The target is the flagellar transcriptional regulator FlhD from Burkholderia, and the starting binder is an antibody Fv. Residues are numbered sequentially along each chain.

Target sequence: MAEQHDISSAIAEFNRSYLMLAKWLLLANRDEATRQLGISEKTASRIASLTLAQIDDLAAGGKLFCAFRDELAPGRA

Starting antibody, VH and VL: VH: QVQLKESGPGLVQPSQTLSLTCTVSGFSLTFYSVNWVRQATGRGLEWMGGVSGAGSTGYNSALKSRLTITRDTSKSQVFLKMHSLQSEDTATYYCARNVGPPLKIAGAIDAWGQGTTVTVSS VL: DIQMTQSPASLSASLGETVTIECRASEDIGVWLAWYQQKPGKSPQLLIYNANELYTGVPSRFSGSGSGTQYSLKINSLQSEDVASYFCQHAKYLPPTFGGGTKLELK

Structure prediction before any mutation:
């Protein structure tokens, strides 16, 4: 019981931290943040406009929000 | 269910050391920064210092020489130790959670403890 | 340190009025401005962060505006539960600093 909630909470906390960092970077310097995050301008606009409630909802979606970039993916040459 | 609760002595003598504990629940200290803020009648709100989710600390330069903030993430506790207390240190002391990313030591505060009043009297 | 100057220090207004509280920073703080409400005997509570973003659960009659060095908190249609002290705070550099506060009372 507690271990199931711990894993789900850890994923949600990590997702929230990731989205908060992304939004913070975009508010500080849009162009640099977009490049650092590896996202489109459309995605950058969406993330920069997220409210805390929206971030909390997205973070609680059950799966990690981030993924490895293709150049770091296992099995690629 | 985010909660922060300050505990410690309410009365201390001048020149003594203040030790306060902030016990948190509903969130992990590794993903949020926690700050100490105090409020004295007539002086308003003063940020004292904080610890980030990564464990980095930062202090108000006016207090840095006598202030230490530490934490125990496994116990969900953040500690404040401040030596050489004077009457000007009489205040309500709050621990507080920042809304920003975990690497920032300070930011907007979205959760406050109830506060603990510390009186410094001879 | 960045100094935050609030005005007015106190304010009396009637129910249903719109009030505005001003906050000036001694240097450019960009979007990194928050507003807090503190009722007597209680801890502060976040109203606005990032200059104009409403915190979860805060009534929409509160709004924030401004940029650079000048910021405003606006309360539309004042309610009796809005009687409180209000503080601005920057979070651009360490240390974050607070304005001196504005005490809002009903006429």
């Amino acid at each position: 019981m507690a271990e199931q909630h711990d894993i789900s909470s850890a994923i949600a906390e990590f997702n929230r931290s990731y989205l908060m960092l992304a939004k913070w970077l975009l508010l500080a310097n849009r162009d640099e943040a977009t490049r650092q995050l590896g996202i489109s301008e459309k995605t950058a606009s969406r993330i920069a406009s997220l409210t805390l409630a929206q971030i909390d909802d997205l973070a609680a979606g059950g799966k990690l929000f981030c993924a490895f970039r293709d150049e770091l993916a296992p099995g690629r040459a | 269910q985010v909660q922060l609760k300050e505990s410690g002595p309410g009365l201390v003598q001048p020149s003594q050391t203040l030790s306060l504990t902030c016990t948190v629940s509903g969130f992990s200290l590794t993903f949020y920064s926690v700050n100490w803020v105090r409020q004295a009648t007539g002086r308003g709100l003063e940020w004292m210092g904080g610890v980030s989710g990564a464990g980095s600390t930062g202090y108000n330069s006016a207090l840095k020489s006598r202030l230490t903030i530490t934490r125990d993430t496994s116990k969900s506790q953040v500690f404040l130790k401040m030596h050489s207390l004077q009457s000007e240190d009489t205040a309500t002391y709050y621990c507080a959670r920042n809304v920003g990313p975990p690497l920032k030591i300070a930011g907007a505060i979205d959760a406050w403890g109830q506060g603990t009043t510390v009186t410094v009297s001879s | 340190d960045i100094q935050m100057t609030q005005s007015p220090a106190s304010l009396s207004a009637s129910l249903g009025e719109t009030v505005t509280i001003e906050c000036r920073a001694s240097e450019d703080i960009g979007v990194w401005l928050a507003w807090y409400q503190q009722k007597p005997g209680k801890s502060p509570q976040l109203l606005i962060y990032n200059a104009n973003e409403l915190y979860t659960g805060v009534p929409s009659r509160f709004s924030g505006s401004g940029s650079g060095t000048q910021y405003s908190l606006k309360i539309n249609s004042l309610q009796s539960e809005d009687v409180a002290s209000y503080f601005c705070q920057h979070a651009k550099y360490l240390p974050p600093t607070f304005g001196g506060g504005t005490k809002l009372e009903l006429k």

The structures and the effects on binding described here are all computed by a structure prediction model, not measured, and real binding may differ.

The first design takes the starting antibody as the parent sequence and carries three mutations: G100A in VH, with Y55W and T56H in VL. In the parent sequence, VH Gly100 lies in CDR-H3 and only grazes target Met20. VL Tyr55, in CDR-L2, packs against target Leu52, while its neighbor Thr56 makes light contact with target Leu52 and Ala53. The design is expected to reduce affinity, and the parent sequence stays. None of the three new residues is placed with confidence, so the contacts don't say which one matters. One possibility is that the bulkier Trp55 fits poorly over Leu52.

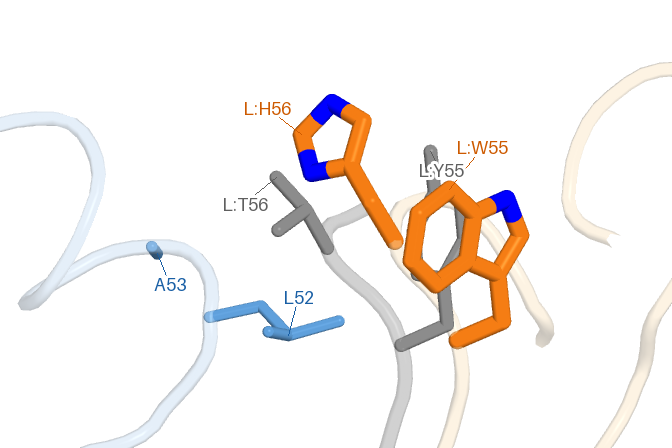
VL mutations Y55W and T56H beside target Leu52 and Ala53, with the old side chains in gray, the new ones in orange and the target's residues in blue. Throughout, dashed lines are the polar contacts of just the one model drawn; only those that persist from model to model count as bonds in the text.

The next design combines F27G and Y32D in VH with Y49Q in VL. VH Phe27 sits at the edge of CDR-H1, lightly touching target Glu13. VH Tyr32, in the same loop, hydrogen-bonds to target Arg16 and packs along it. VL Tyr49 is a framework residue resting on target Leu52. This design is inferior by the score, and the parent sequence is kept. The model is unsure where any of the replacements sit. Asp32 has a charge that could in principle suit Arg16, so charge alone doesn't seem to replace Tyr32. Gln49 is probably too polar for a place beside Leu52.

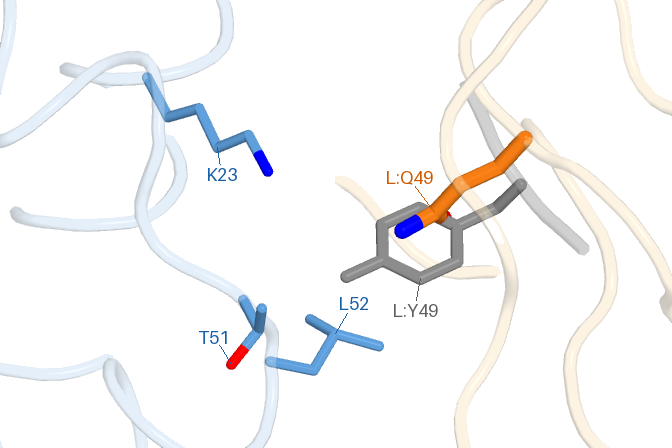
VL mutation Y49Q near target Lys23, Thr51 and Leu52.

Two CDR-H3 mutations in VH come next, K104L and I109M. Lys104 packs on target Trp24, whereas Ile109 has no steady contact with the target. The design is predicted to strengthen binding, and it becomes the parent sequence, with Leu104 and Met109 carried forward. Leu104 actually touches Trp24 more lightly than Lys104 did, and Met109 still contacts nothing on the target. Meanwhile VL Tyr49 now packs on Trp24 as well as Leu52. A nonpolar side chain probably suits the surroundings of Trp24 better than a charged one, although the two mutations were not tested apart.

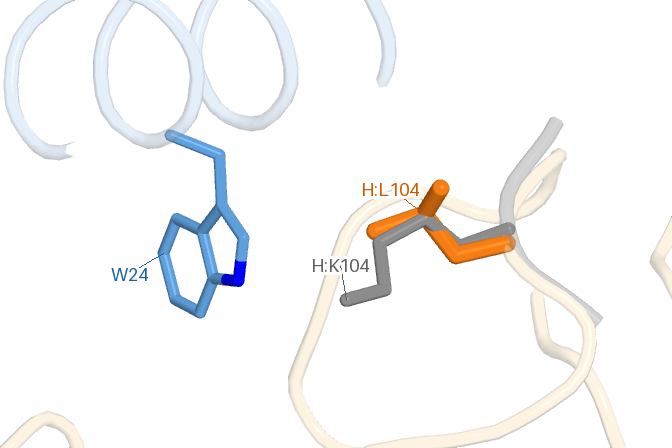
VH mutation K104L beside target Trp24.

F31Y in VH is then joined by W32M and N50S in VL. VH Phe31, in CDR-H1, packs on target Glu13. VL Trp32, in CDR-L1, covers target Trp24, Leu27 and Ala28, and VL Asn50, in CDR-L2, lies against Trp24 and Leu27. By the model, this design is much less likely to bind, and the parent sequence is unchanged. All three new residues lack a dependable position. The loss of the broad aromatic surface of Trp32 is a reasonable suspect, but the design cannot separate it from the other two changes.

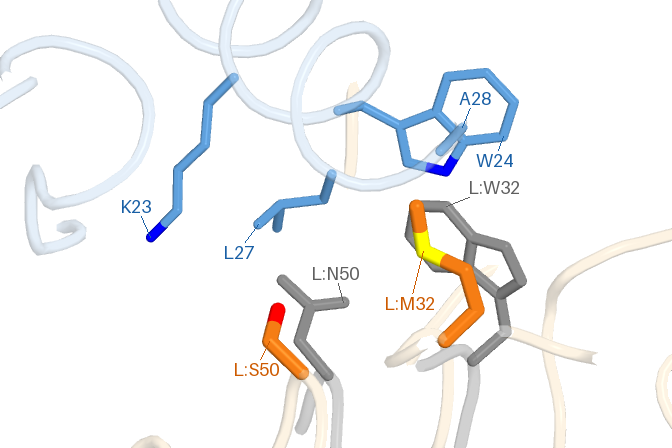
VL mutations W32M and N50S near target Lys23, Trp24, Leu27 and Ala28.

Two CDR-L2 mutations in VL follow: E53D and Y55W. Glu53 forms a salt bridge with target Lys23, and Tyr55 packs on target Leu52. A large loss of affinity is predicted, so neither mutation is kept. Asp53 keeps the negative charge but is one carbon shorter, and it may not reach Lys23 as well. That remains a guess, because neither Asp53 nor Trp55 is confidently positioned.

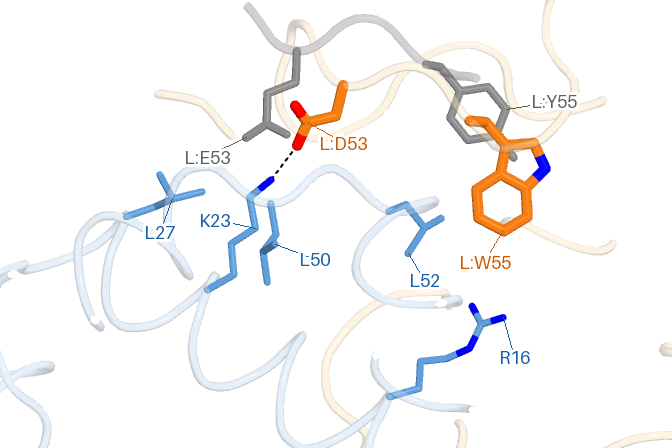
VL mutations E53D and Y55W near target Arg16, Lys23, Leu27, Leu50 and Leu52.

The following design changes both neighbors in CDR-H1, F31Q and Y32L in VH, and adds Y49R in VL. Phe31 packs on target Glu13, Tyr32 hydrogen-bonds to and packs on target Arg16, and VL Tyr49 lies against target Trp24 and Leu52. The design is far inferior by the score and is set aside. The model offers no reliable placement for the new side chains. Leu32 cannot make a side-chain hydrogen bond, which may be part of the cost at Arg16, but three contacting residues changed together.

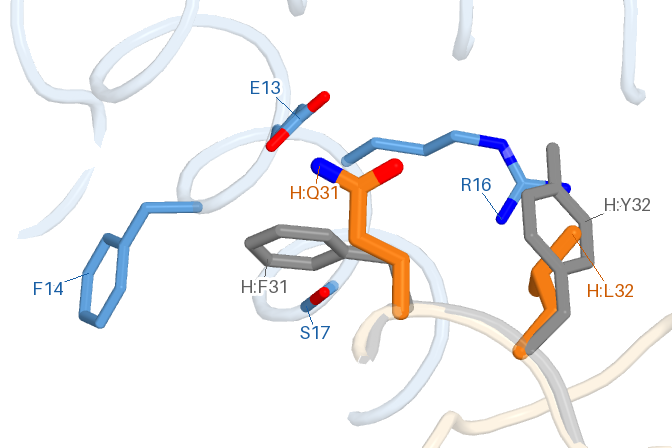
VH mutations F31Q and Y32L, laid onto the earlier design's pose, near target Glu13, Phe14, Arg16 and Ser17.

Next come Y32Q and G100A in VH, together with Y49E in VL. Tyr32 holds target Arg16 by a hydrogen bond and by packing, Gly100 brushes target Met20 and Trp24, and VL Tyr49 packs on Trp24 and Leu52. The model expects this design to bind far more weakly, and the parent sequence stands. Where the three replacements settle is uncertain. Gln32 could still hydrogen-bond but has no aromatic ring, and Glu49 brings a charge to a largely nonpolar patch. Either could contribute.

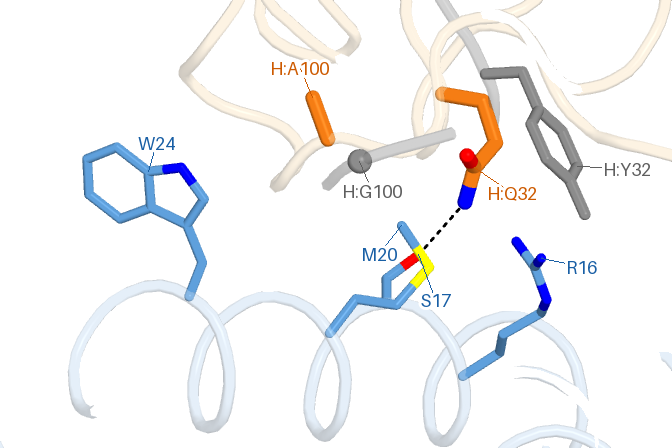
VH mutations Y32Q and G100A near target Arg16, Ser17, Met20 and Trp24.

G100Y and L104F in VH, with Y55L in VL, make up the next design. VH Gly100 and Leu104 both touch target Trp24 only lightly, Gly100 also grazing Met20, while VL Tyr55 packs on target Leu52. The result is a predicted loss, and the parent sequence remains in place. Here the new contacts are clear: Tyr100 and Phe104 both pack on Trp24, but Leu55 touches Leu52 only lightly. More aromatic contact with Trp24 evidently does not guarantee a gain. The weaker contact at Leu52 may offset it, though the design does not prove this.

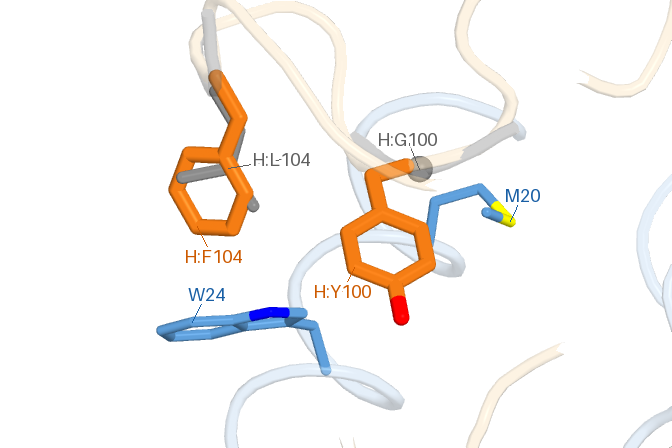
VH mutations G100Y and L104F beside target Met20 and Trp24.

The tip of CDR-H3 changes in the next design, with P101T and P102R in VH, alongside Y49R in VL. Pro101 packs on target Met20, Leu21 and Trp24, Pro102 packs on target Ser17, and VL Tyr49 covers Trp24 and Leu52. This design is predicted to weaken binding severely and is not carried forward. No new residue has a trustworthy pose. Thr101 is more polar than proline, and the two arginines add positive charge, neither of which obviously suits the nonpolar residues nearby.

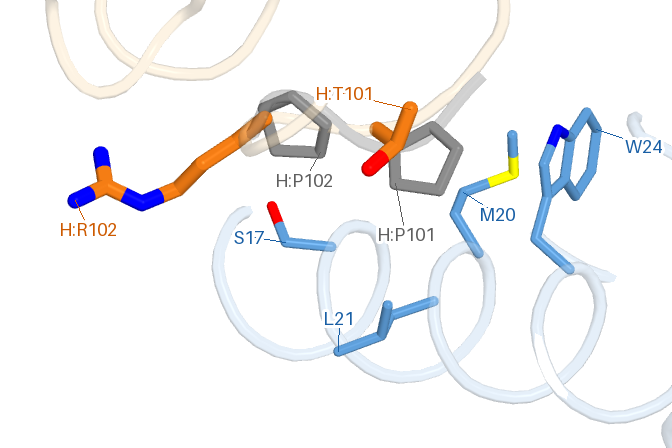
VH mutations P101T and P102R, laid onto the earlier design's pose, near target Ser17, Met20, Leu21 and Trp24.

Three VH mutations come together next: S28R, Y32H and P101N. Ser28, in CDR-H1, makes slight contact with target Glu13. Tyr32 hydrogen-bonds to and packs on target Arg16, and Pro101 sits against Met20, Leu21 and Trp24. The design is less likely to bind, by the model, and the parent sequence is retained. Arg28 might have been expected to pair with Glu13, yet the model does not place it, or the other two, with confidence. Polar Asn101 is a plausible weak point among those nonpolar target residues.

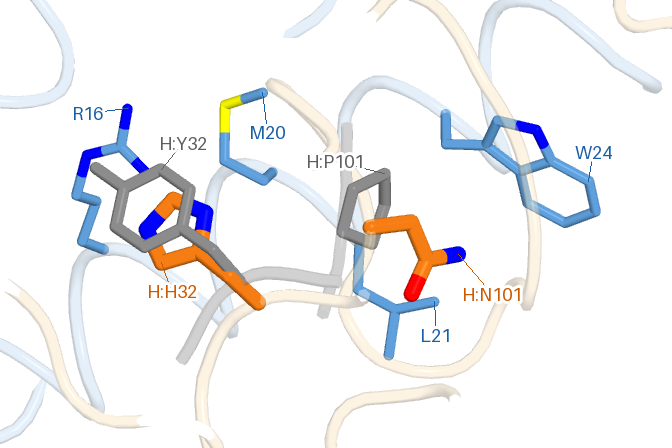
VH mutations Y32H and P101N near target Arg16, Met20, Leu21 and Trp24.

V99W in VH is next combined with V31I and W32E in VL. VH Val99, in CDR-H3, packs on target Leu52. VL Val31 lightly touches target Leu27, and VL Trp32 packs on Trp24, Leu27 and Ala28. Affinity is expected to fall sharply, and the parent sequence is kept. The new side chains have no settled positions in the model. Glu32 replaces a large aromatic surface with a charge, a likely poor match for these nonpolar neighbors, but the share owed to Trp99 or Ile31 is unknown.

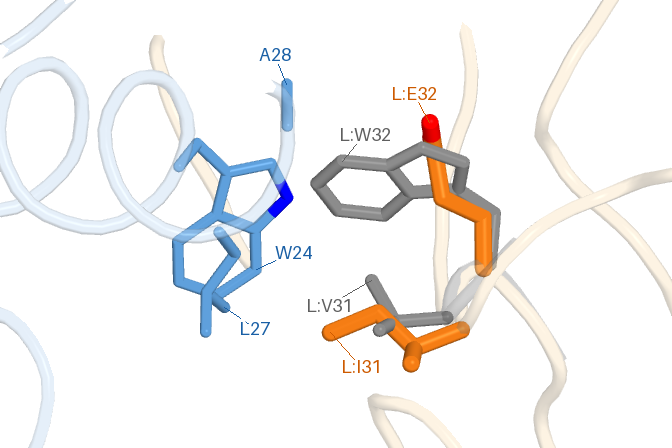
VL mutations V31I and W32E, laid onto the earlier design's pose, near target Trp24, Leu27 and Ala28.

The next design carries F31G and A54G in VH and A51T in VL. Phe31 packs on target Glu13. VH Ala54, in CDR-H2, and VL Ala51, in CDR-L2, have no steady contact with the target. This design is far superior by the score and becomes the parent sequence, with all three mutations retained. The backbone of Gly31 now hydrogen-bonds to target Arg16, and neighboring VH Thr30 gains a hydrogen bond to Glu13. Removing the bulky Phe31 side chain may make room for these contacts. Gly54 and Thr51 still touch nothing on the target, but they were not tested separately, so their share is open.

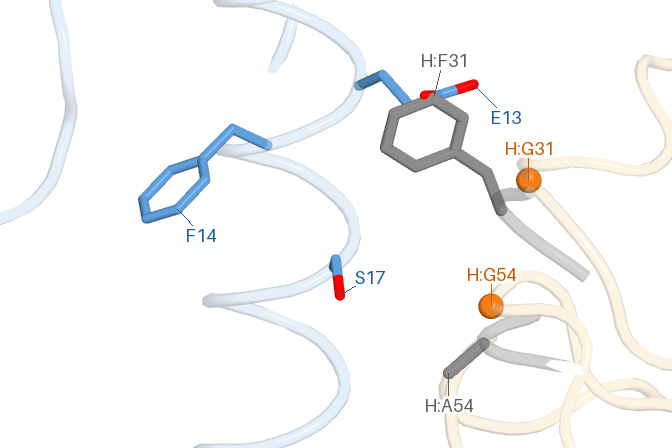
VH mutations F31G and A54G near target Glu13, Phe14 and Ser17.

T30Q and G31R in VH are then paired with Y55F in VL. Thr30 hydrogen-bonds to target Glu13, the backbone of Gly31 hydrogen-bonds to target Arg16, and VL Tyr55 packs on Leu52. A steep loss of affinity is predicted, and the parent sequence stays. Arg31 does form a salt bridge with Glu13, but it also brings its positive charge close to that of Arg16. Gln30 and Phe55 have no steady contacts with the target. Repulsion from Arg16 and the lost contacts probably outweigh the new salt bridge.

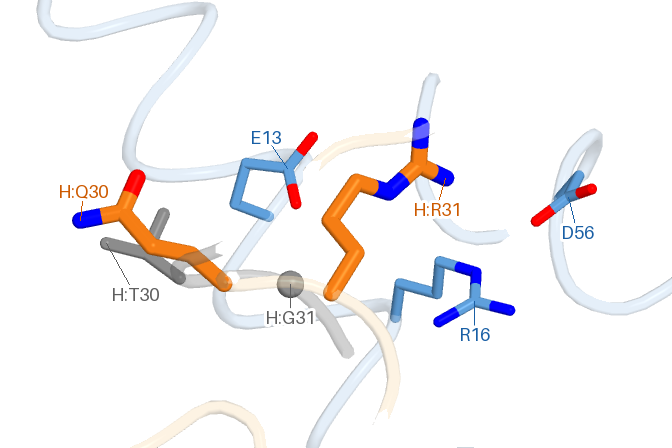
VH mutations T30Q and G31R near target Glu13, Arg16 and Asp56.

Two adjacent CDR-H1 mutations follow in VH, G31L and Y32S. Gly31 offers its backbone hydrogen bond to target Arg16, and Tyr32 both hydrogen-bonds to and packs on that same residue. The design is expected to reduce affinity, so the parent sequence holds. Leu31 packs on Glu13, but Ser32 has no steady contact, and the hydrogen bond from Thr30 to Glu13 disappears. Ser32 is probably too small to replace the tyrosine at Arg16.

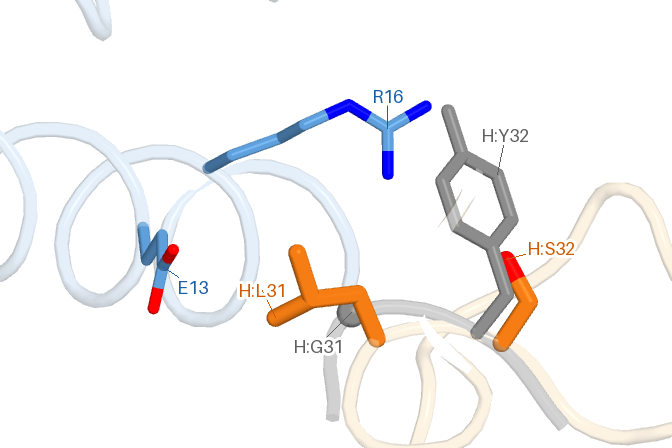
VH mutations G31L and Y32S near target Glu13 and Arg16.

The next design places P101L and P102Y in VH alongside N50M in VL. Pro101 packs on target Met20, Leu21 and Trp24, Pro102 on Ser17, and VL Asn50 on Leu27. Binding is predicted to weaken greatly, and none of the changes is adopted. The model cannot position the new residues confidently. Leu101 and Met50 are both nonpolar, so a lack of greasy character does not explain the result. The larger side chains may simply fit badly.

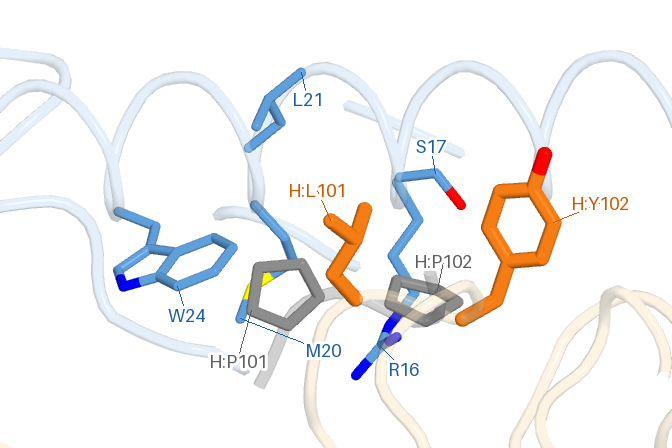
VH mutations P101L and P102Y near target Arg16, Ser17, Met20, Leu21 and Trp24.

G31F and P101A in VH come next. Gly31 makes a backbone hydrogen bond to target Arg16, while Pro101 packs on Met20, Leu21 and Trp24. By the model, the design is much less likely to bind, leaving the parent sequence as it was. Neither Phe31 nor Ala101 has a confident pose. Phe31 restores the bulk that glycine lacks, and Ala101 offers less surface than proline. Both could hurt, and the design cannot apportion the loss.

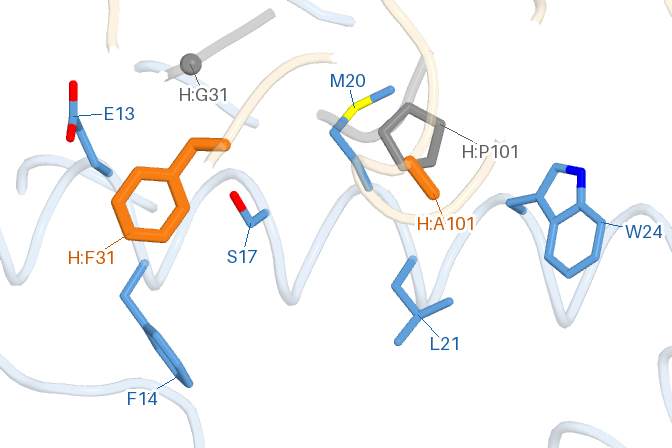
VH mutations G31F and P101A near target Glu13, Phe14, Ser17, Met20, Leu21 and Trp24.

S28K and Y32R in VH are combined with Y55N in VL. Ser28 lightly touches target Glu13, Tyr32 hydrogen-bonds to and packs on target Arg16, and VL Tyr55 packs on Leu52. The outcome is a predicted loss, and the parent sequence is unchanged. Lys28 gains a salt bridge with Glu13, but Arg32 sets one positive charge near another at Arg16, and Asn55 makes no steady contact. The hydrogen bonds from Thr30 and Gly31 vanish too, as does the packing of VH Val99 on Leu52. One added salt bridge seems unable to cover those losses.

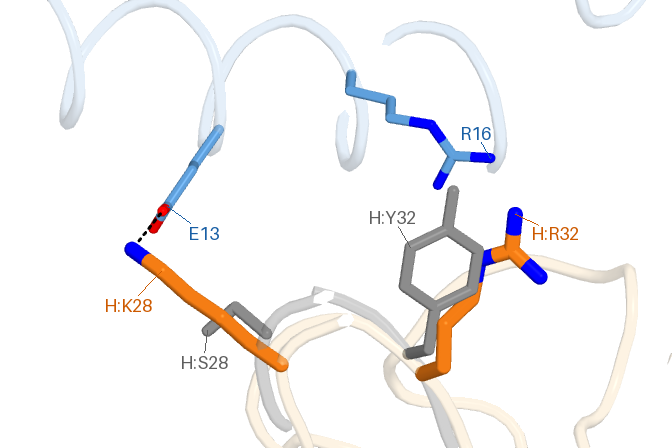
VH mutations S28K and Y32R near target Glu13 and Arg16.

The best design overall carries F31G, A54G, K104L and I109M in VH and A51T in VL. It is predicted to bind far better than the starting antibody, although its modelled interface is only moderately confident.

Final antibody, VH and VL: VH: QVQLKESGPGLVQPSQTLSLTCTVSGFSLTGYSVNWVRQATGRGLEWMGGVSGGGSTGYNSALKSRLTITRDTSKSQVFLKMHSLQSEDTATYYCARNVGPPLLIAGAMDAWGQGTTVTVSS VL: DIQMTQSPASLSASLGETVTIECRASEDIGVWLAWYQQKPGKSPQLLIYNTNELYTGVPSRFSGSGSGTQYSLKINSLQSEDVASYFCQHAKYLPPTFGGGTKLELK

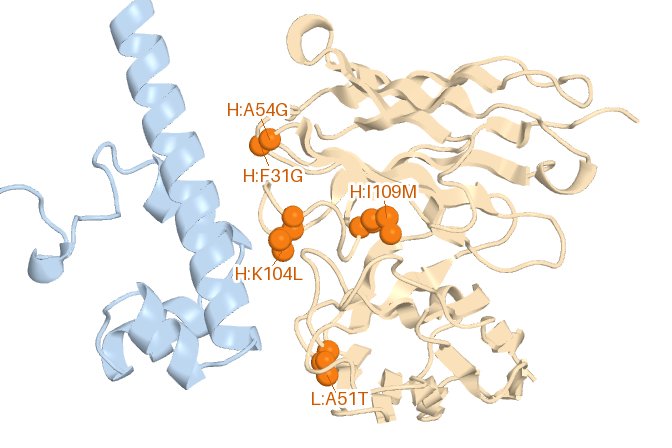
The whole final complex, with the target in pale blue, the binder in pale orange and the side chains that differ from the start as orange spheres.

The predictions favor a binder that matches a mostly nonpolar helical surface, centered on target Trp24, with polar contacts at its edges. In VH CDR-H1, position 31 is best as glycine: Tyr, Gln, Arg, Leu and Phe all appear in weaker designs, always with other changes. Tyr32 should stay, since Asp, Leu, Gln, His, Ser and Arg all come with losses; it seems to need both its ring and its hydrogen bond to Arg16. Thr30 is worth keeping for Glu13. Added positive charge in this loop can pair with Glu13, but it risks crowding Arg16.

In CDR-H3, Pro101 and Pro102 look best left alone, as polar, charged, larger and smaller replacements have been tried at position 101 without benefit. Leu104 is favored over lysine, though I109M arrived with it. Val99 suits Leu52.

In VL, Trp32 provides broad aromatic cover for Trp24 and Ala28. Tyr49 and Tyr55 both serve Leu52, and no substitute at either position has helped. Glu53 should keep its charge and its length for Lys23, and Asn50 is safest unchanged beside Leu27. What to avoid, on this evidence, is charge against the nonpolar patch, extra positive charge near Arg16, and trading several established contacts for one new one. Most of these mutations were tested in groups, so each preference is a lead to test singly, not a settled rule.